Our target is a HEAT repeat domain-containing protein from Nocardioides sp. KC13.

Target sequence: MIATATELLGLLADESPESVRRIRHDTAPAEVWLEVLQRAPEHADTVALNKALPLTVLRVLAKSEDSRVRFAVVQKKRLSSDLLTQLATDPDEGIRLAVAEHRNTAQSTLRTLATDSWDRVRDAAERRLEDKSGS

Starting nanobody, numbered sequentially along the chain: QVQLVESGGGLVQAGGSLRLSCAASGITIFYYDMGWYRQAPGKERELVAGILPMSSRTYYADSVKGRFTISRDNAKNTVYLQMNSLKPEDTAVYYCAASSTLDDDFDYWGQGTQVTVSS

The predicted pose of the binder on its target:
Amino acid sequence: MIATATELLGLLADESPESVRRIRHDTAPAEVWLEVLQRAPEHADTVALNKALPLTVLRVLAKSEDSRVRFAVVQKKRLSSDLLTQLATDPDEGIRLAVAEHRNTAQSTLRTLATDSWDRVRDAAERRLEDKSGS
Amino acid sequence: QVQLVESGGGLVQAGGSLRLSCAASGITIFYYDMGWYRQAPGKERELVAGILPMSSRTYYADSVKGRFTISRDNAKNTVYLQMNSLKPEDTAVYYCAASSTLDDDFDYWGQGTQVTVSS
């Protein structure tokens, strides 16, 4: 567990395999993640790779100007359906495709994505609507 | 099928340099943890260097820090290991490895390339 923003910043500055392992897997309080994102926003792409981020942190990262950060968010298996609905209108078509493929995406959001401008997003959403109605 | 194919190994004198390449197919390396491991005869396979998915963040074993550099070319779907100031103890088979960023713990491995450092 990472207890403070100072500890997390130390891990982010270190190039050891152990520091990277802790960044990827350790839990931390939401306020620790949020403080680091405010103080050192250049680390957002690395922070987004942590597998235990609280939902409140994921909501902040989902609004990042960096599509790499938003893409890391949409890959999280524990993403809430309301955050997926927010990401369904993302300007990046790859992120919208990931939303259409996500297990937690609401049916109403999939219906919206079935009218997307990109045919790959429409096709993925239609397949998911068939799967959800069949399951 | 995921395939990782290493190249660039060989015989080199101590103090010399080599650049290893790992050409990947079946995955897009940008989205994967990519790394180099090595195994000397009679020893366990050990991490040498890694690069995080979707990021330029790298990490290194203490024994190679400052001498080796991992890098990624997304357009060629290839990972590199630049090895400088080579020592006889760097002699090993070097393996490229990939791990998924998803919850699944997938390890994909190349067949390896031999690096031999003579004194």
């Amino acid at each position: 567990m990472i207890a403070t923003a100072t500890e997390l910043l130390g891990l982010l500055a270190d190039e050891s395999p152990e520091s990277v392992r802790r960044i990827r897997h350790d839990t931390a309080p939401a306020e620790v993640w949020l403080e680091v994102l405010q103080r050192a926003p250049e680390h957002a792409d690395t922070v987004a790779l942590n597998k235990a981020l609280p939902l409140t942190v994921l909501r902040v990262l989902a609004k990042s100007e960096d599509s790499r950060v938003r893409f890391a968010v949409v890959q999280k298996k524990r993403l809430s359906s309301d955050l997926l609905t927010q990401l369904a209108t993302d300007p990046d078509e790859g992120i919208r495709l990931a939303v259409a493929e996500h297990r937690n995406t609401a049916q109403s959001t999939l219906r919206t994505l079935a009218t997307d401008s990109w045919d790959r997003v429409r096709d993925a959403a239609e397949r998911r609507l068939e799967d959800k109605s069949g399951s | 099928q995921v395939q990782l194919v290493e190249s660039g190994g060989g015989l080199v004198q101590a103090g010399g340099s080599l650049r290893l390449s790992c050409a990947a197919s079946g995955i897009t390396i940008f989205y994967y943890d990519m790394g180099w491991y090595r195994q000397a005869p009679g020893k366990e396979r050990e991490l040498v260097a890694g690069i995080l998915p979707m990021s330029s963040r790298t990490y290194y074993a203490d024994s190679v820090k400052g001498r080796f550099t991992i890098s990624r070319d997304n357009a060629k779907n290839t990972v590199y290991l630049q090895m400088n100031s080579l020592k006889p103890e760097d002699t090993a088979v070097y393996y490229c490895a990939a791990s998924s960023t998803l919850d699944d713990d997938f390890d994909y491995w190349g067949q390896g390339t031999q690096v031999t450092v003579s004194s």

All the structures and binding effects we discuss come from computer prediction, and none from a laboratory measurement.

## Mutant 1: Tyr31Gln/Arg57Asn/Tyr59Ala

Of the two, the starting sequence and the Tyr31Gln/Arg57Asn/Tyr59Ala mutant, the better predicted binder is the starting sequence, by far. It remains our parent sequence.

In the parent, CDR1's Tyr31 rests against the target's Phe71. In CDR2, Arg57 hydrogen-bonds to the target backbone at Leu11, Leu12 and Asp14, while Tyr59 covers the target's Pro17 and Val20. The mutant cannot be placed reliably. All three side chains shrink, plausibly giving up contact, but we cannot single one out.

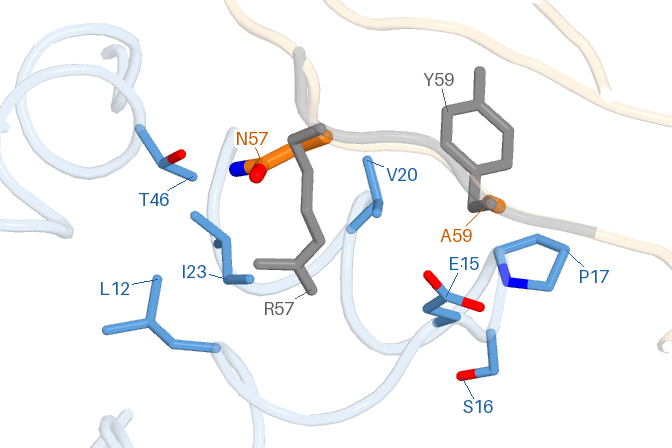
Arg57Asn/Tyr59Ala laid onto the parent's pose, with old side chains gray, new ones orange, and target residues including Leu12, Pro17 and Val20 blue. Each close-up shows one of several predicted models, with close polar atoms joined by dashes; the description keeps to bonds found in a majority of the models.

## Mutant 2: Leu52Ile

Now, when it comes to Leu52Ile, predicted binding gets much worse. Leu52, in CDR2, lies against the target's Val20 and Leu49, and with isoleucine no dependable pose emerges. The two are equally large and similarly hydrophobic, but isoleucine branches closer to the backbone, so this spot probably selects for shape.

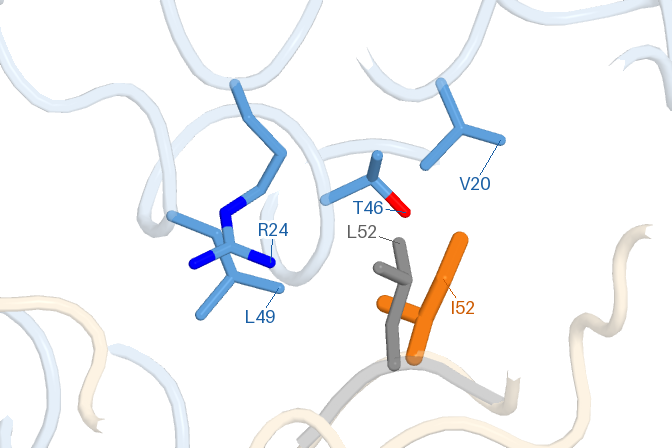
Leu52Ile with the target's Val20, Arg24, Thr46 and Leu49.

## Mutant 3: Met54Trp

The change is Met54Trp, and the modelled hold on the target is looser. The flexible Met54 of CDR2 meets the target's Phe71 and Ala72. The mutant's position is uncertain, so we can only suspect that tryptophan's rigid double ring is too bulky here.

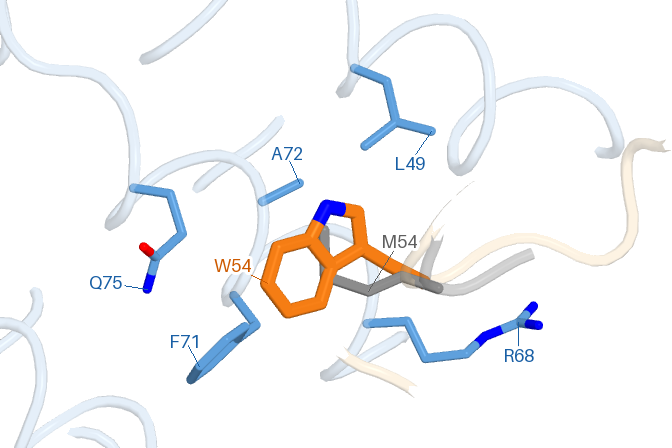
Met54Trp near the target's Leu49, Phe71 and Ala72.

## Mutant 4: Leu52Pro

Carrying Leu52Pro, the predicted complex appears less stable than the parent's. We get no trustworthy pose to compare with leucine's packing on the target's Val20 and Leu49. Proline has less reach and constrains the backbone, so it too may be the wrong shape.

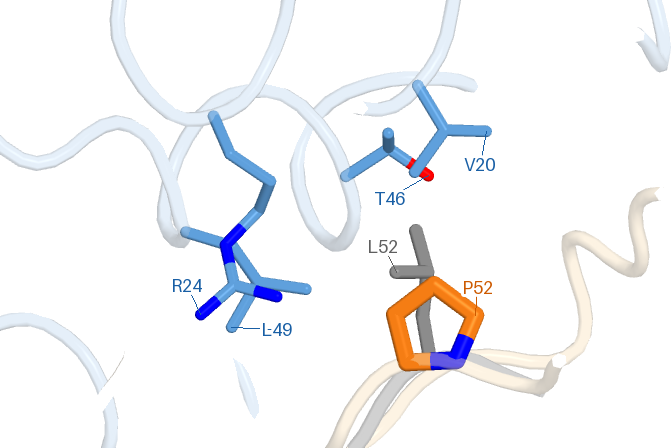
Leu52Pro laid onto the parent's pose, near the target's Val20 and Leu49.

## Mutant 5: Asp103Ile

Our calculations indicate that Asp103Ile is roughly neutral toward complex formation, so we keep the parent. Asp103, in CDR3, touches the target's Lys77, whereas isoleucine lies against the target's Val20 and Arg21. The loop seems to trade one resting place for another without profit.

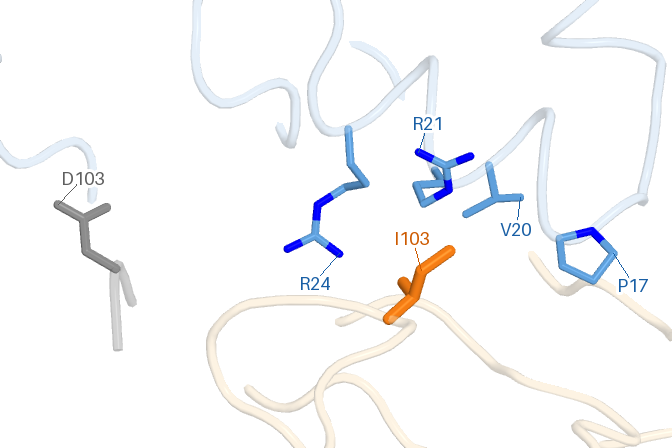
Asp103Ile, with the old binder laid onto the new pose, near the target's Val20 and Arg21.

## Mutant 6: Tyr59Leu

Between the parent sequence and the Tyr59Leu mutant, the parent is predicted to bind far better. Tyrosine offers a broad, flat face to the target's Pro17 and Val20, and aromatic rings often stack well on proline. With leucine the binder finds no convincing placement, which suggests that hydrophobicity alone is not enough.

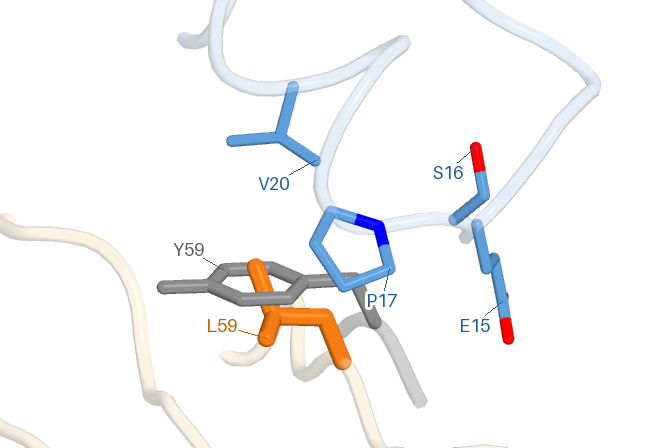
Tyr59Leu beside the target's Pro17 and Val20.

## Mutant 7: Pro53Arg

With Pro53Arg, predicted binding gets much better, and this mutant becomes the parent sequence.

Pro53, in CDR2, leans on the target's Leu49. Arginine instead sits near the target's Arg24, and neighboring positive charges hardly explain a gain. But look along the loop. The binder's Ser56 gains a backbone hydrogen bond to the target's Asp45, and Arg57 now packs against the target's Val20 and Thr46, although Met54 loses the target's Ala72. Perhaps removing proline lets CDR2 settle more closely.

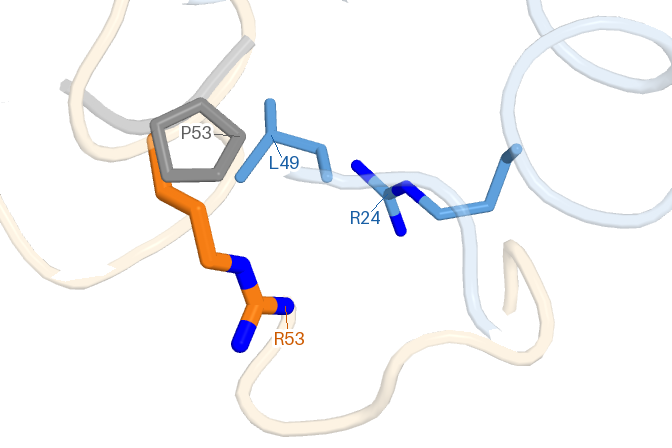
Pro53Arg with the target's Arg24 and Leu49.

## Mutant 8: Ser55Asp

We change Ser55 to aspartate, and the computed grip is much looser. This small CDR2 serine sits against the target's Asp45, while aspartate only grazes the target's Asp45 and Arg68. Hydrogen bonds also disappear from the binder's Ser56, Arg57 and Thr58 to the target's Asp45, Leu11 and Glu15, respectively. Repulsion between the two aspartates probably unsettles the loop.

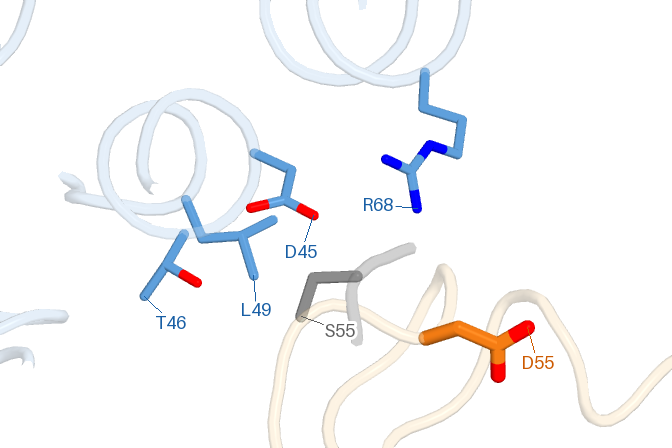
Ser55Asp among the target's Asp45, Thr46, Leu49 and Arg68.

## Mutant 9: Arg57Phe

Carrying Arg57Phe, the modelled complex appears about as stable as the parent's, and we leave the mutation behind.

Phenylalanine cannot make arginine's hydrogen bonds to the target backbone. It does keep the packing on the target's Leu12, Val20 and Thr46, and adds Glu15 and Ile23. Nearby, the binder's Ser55 gains a hydrogen bond to the target's Thr46, while Thr58 loses its bond to the target's Glu15. Extra packing apparently offsets lost polar contacts.

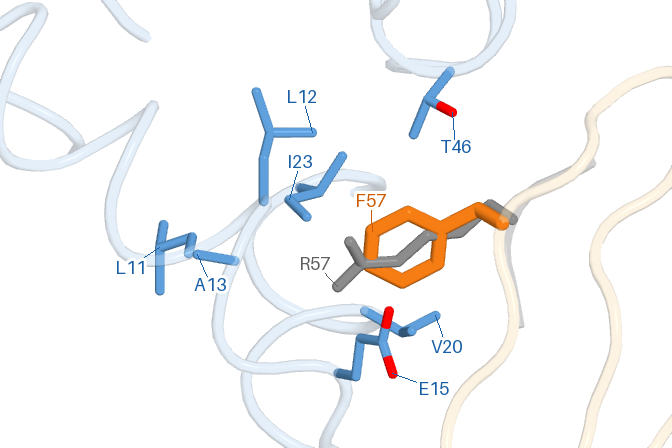
Arg57Phe among the target's Leu12, Glu15, Val20, Ile23 and Thr46.

## Mutant 10: Tyr59Asn

Our calculations indicate that Tyr59Asn strongly disfavors complex formation. Asparagine still touches the target's Pro17 and Val20, just as tyrosine does, so the contact partners alone do not explain this. Presumably a small polar amide covers that nonpolar surface poorly.

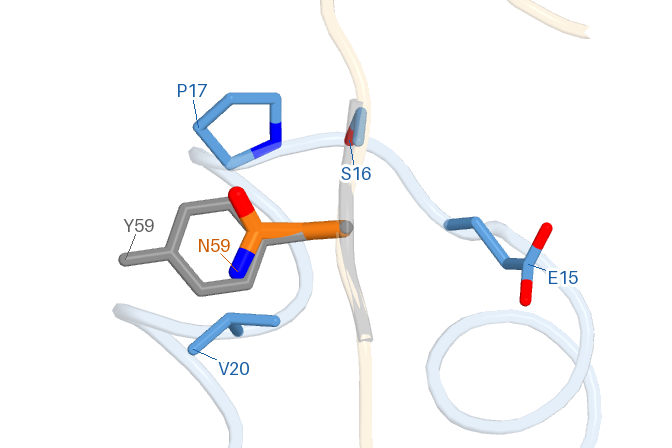
Tyr59Asn with the target's Glu15, Ser16, Pro17 and Val20.

## Mutant 11: Thr101Tyr

Of the parent sequence and the Thr101Tyr mutant, neither is clearly the better predicted binder, so the parent stays.

Thr101, in CDR3, only brushes the target's Arg24, whereas tyrosine hydrogen-bonds to the target's Gln75. Meanwhile, the target's Lys51 switches its salt bridge from the binder's Asp103 to Asp104 and loses touch with the binder's Leu102. The gains and losses seem to cancel.

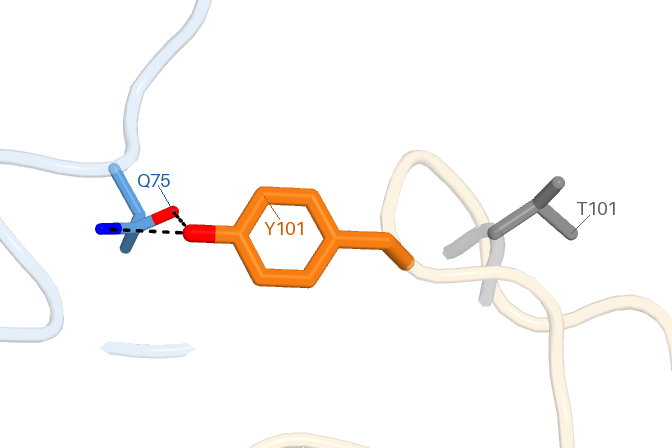
Thr101Tyr, with the old binder laid onto the new pose, beside the target's Gln75.

## Mutant 12: Arg57Lys

When it comes to Arg57Lys, predicted binding gets better, and we carry the mutation forward.

Lysine keeps the hydrogen bonds to the target backbone at Leu12 and Asp14 and the packing on Val20 and Thr46, but gives up the bond to Leu11 and the packing on Leu12. Elsewhere, the binder's Ser55 gains a hydrogen bond to the target's Thr46, and Leu102 a backbone hydrogen bond to the target's Arg24. The binder's Lys65 loses a salt bridge to the target's Asp14. The slimmer side chain may let its neighbors fit better while still supplying a positive tip.

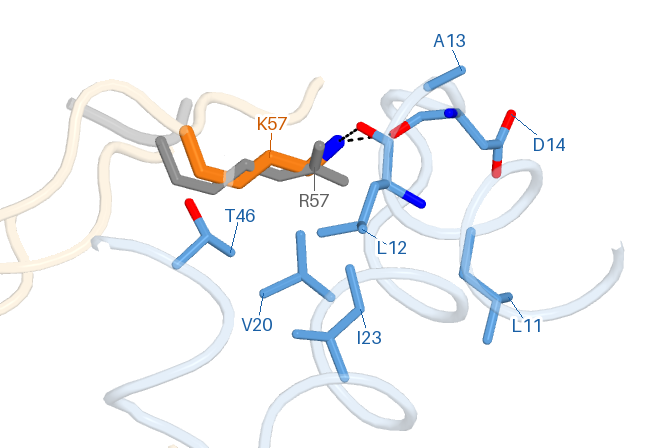
Arg57Lys with the target's Leu11, Leu12, Asp14, Val20 and Thr46.

## Mutant 13: Phe30Leu

The change is Phe30Leu, and the predicted hold is neither tighter nor looser, so the parent stands. In CDR1, Phe30 lies against the target's Arg68, which leucine scarcely reaches. That contact appears to contribute little.

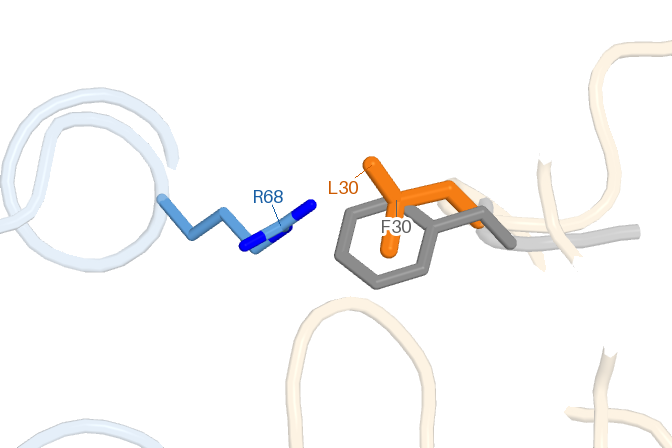
Phe30Leu beside the target's Arg68.

## Mutant 14: Leu52Phe/Tyr59Phe/Thr101Phe

Carrying Leu52Phe/Tyr59Phe/Thr101Phe, the computed complex appears far less stable than the parent's.

In the parent, Leu52 and Tyr59 together cover the target's Pro17, Val20 and Leu49, while Thr101 hardly meets the target's Arg24. The mutant has no reliable pose. Crowding at position 52 would fit what we have seen, but we cannot separate it from losing Tyr59's hydroxyl or enlarging residue 101.

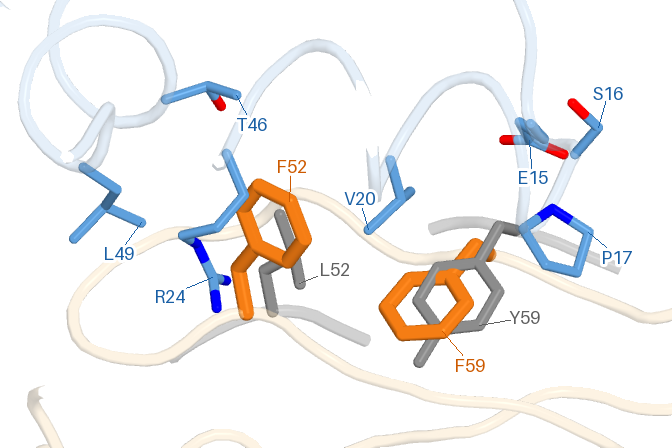
Leu52Phe/Tyr59Phe near the target's Pro17, Val20 and Leu49.

## Mutant 15: Phe30Leu/Met54Leu/Ser56Thr

Our calculations indicate that Phe30Leu/Met54Leu/Ser56Thr favors complex formation, and all three mutations enter the parent sequence.

Where Met54 touches only the target's Phe71, leucine reaches Leu49 and Ala72 as well. Thr56 keeps serine's backbone hydrogen bond to the target's Asp45, and Leu30 again loosens the contact with the target's Arg68. The gain comes even though the new hydrogen bonds of the binder's Ser55 and Leu102 disappear and its framework Arg72 approaches the like-charged Arg68.

Phe30Leu alone is neutral, which points toward the CDR2 pair. Fuller packing at position 54 is a plausible reason, but neither mutation is tested by itself.

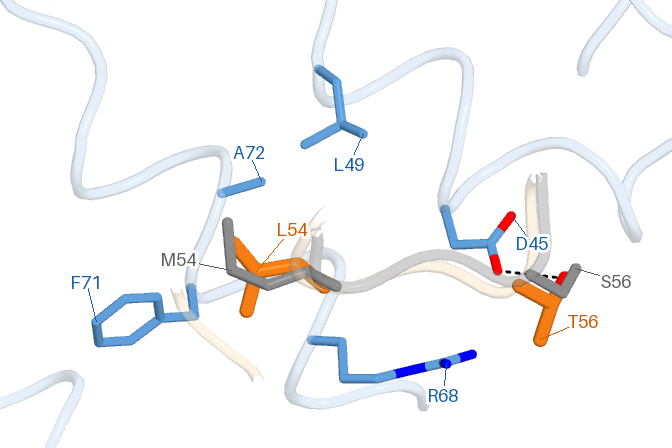
Met54Leu/Ser56Thr near the target's Asp45, Leu49, Phe71 and Ala72.

## Mutant 16: Leu54Asn

Of the parent sequence and the Leu54Asn mutant, the parent is by far the better predicted binder.

Asparagine leaves leucine's hydrophobic patch, the target's Leu49, Phe71 and Ala72, and hydrogen-bonds to the target's Asp45. The binder shifts. Its Tyr31 finds the target's Ser67, Arg68 and Asp92, but framework Leu47 comes off the target's Pro17, Leu52 off Leu49, and Ser55 off Asp45. New polar contacts apparently cannot replace the lost packing.

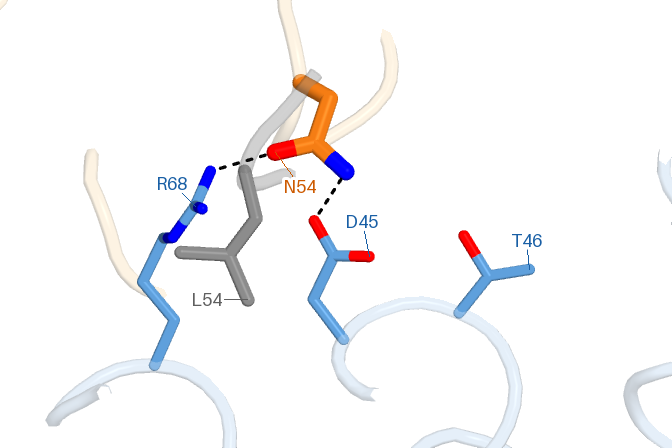
Leu54Asn, with the old binder laid onto the new pose, near the target's Asp45, Thr46 and Arg68.

## Mutant 17: Tyr59Lys

With Tyr59Lys, predicted binding gets much worse. Tyrosine's packing on the target's Pro17 and Val20 gives way to a complex we cannot model with confidence. Like leucine and asparagine, lysine lacks the ring that this surface seems to prefer.

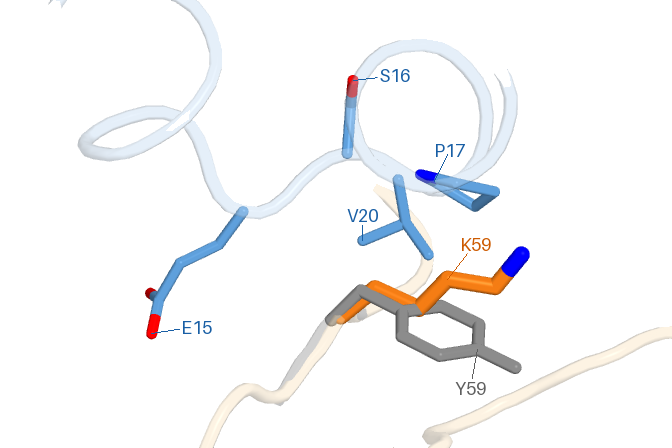
Tyr59Lys laid onto the parent's pose, beside the target's Pro17 and Val20.

## What this target wants

Our best design is mutant 15, which carries Phe30Leu/Pro53Arg/Met54Leu/Ser56Thr/Arg57Lys. It has a confidently modelled interface and is predicted to bind far better than the starting nanobody.

Final sequence: QVQLVESGGGLVQAGGSLRLSCAASGITILYYDMGWYRQAPGKERELVAGILRLSTKTYYADSVKGRFTISRDNAKNTVYLQMNSLKPEDTAVYYCAASSTLDDDFDYWGQGTQVTVSS

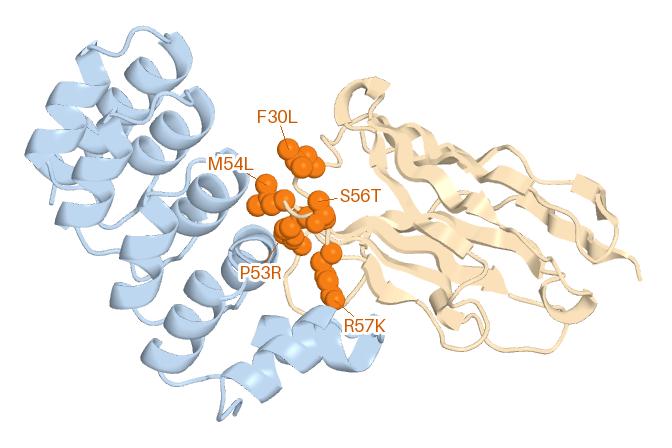
The final complex, with the target pale blue, the binder pale orange, and side chains that differ from the start as orange spheres.

The predictions favor an interface carried by CDR2, with closely fitted hydrophobic side chains. They favor leucine at binder position 52, against the target's Val20 and Leu49, and tyrosine at 59, over the target's Pro17 and Val20. Position 54 seems to need a medium-sized nonpolar residue, such as leucine, for the target's Leu49, Phe71 and Ala72.

Around these anchors, they favor arginine over proline at 53, possibly for the loop's freedom, and a small neutral residue at 55. At 57, lysine does best, reaching the target backbone at Leu12 and Asp14, though arginine and phenylalanine are tolerated.

Binder positions 30, 101 and 103 are indifferent to the single changes tried. The salt bridge from the binder's Asp33 to the target's Arg24 is present in both the starting and final designs, but its importance is untested.

The predictions argue against reshaping Leu52, removing the ring at 59, putting a bulky or polar side chain at 54, and placing a negative charge at 55, next to the target's Asp45.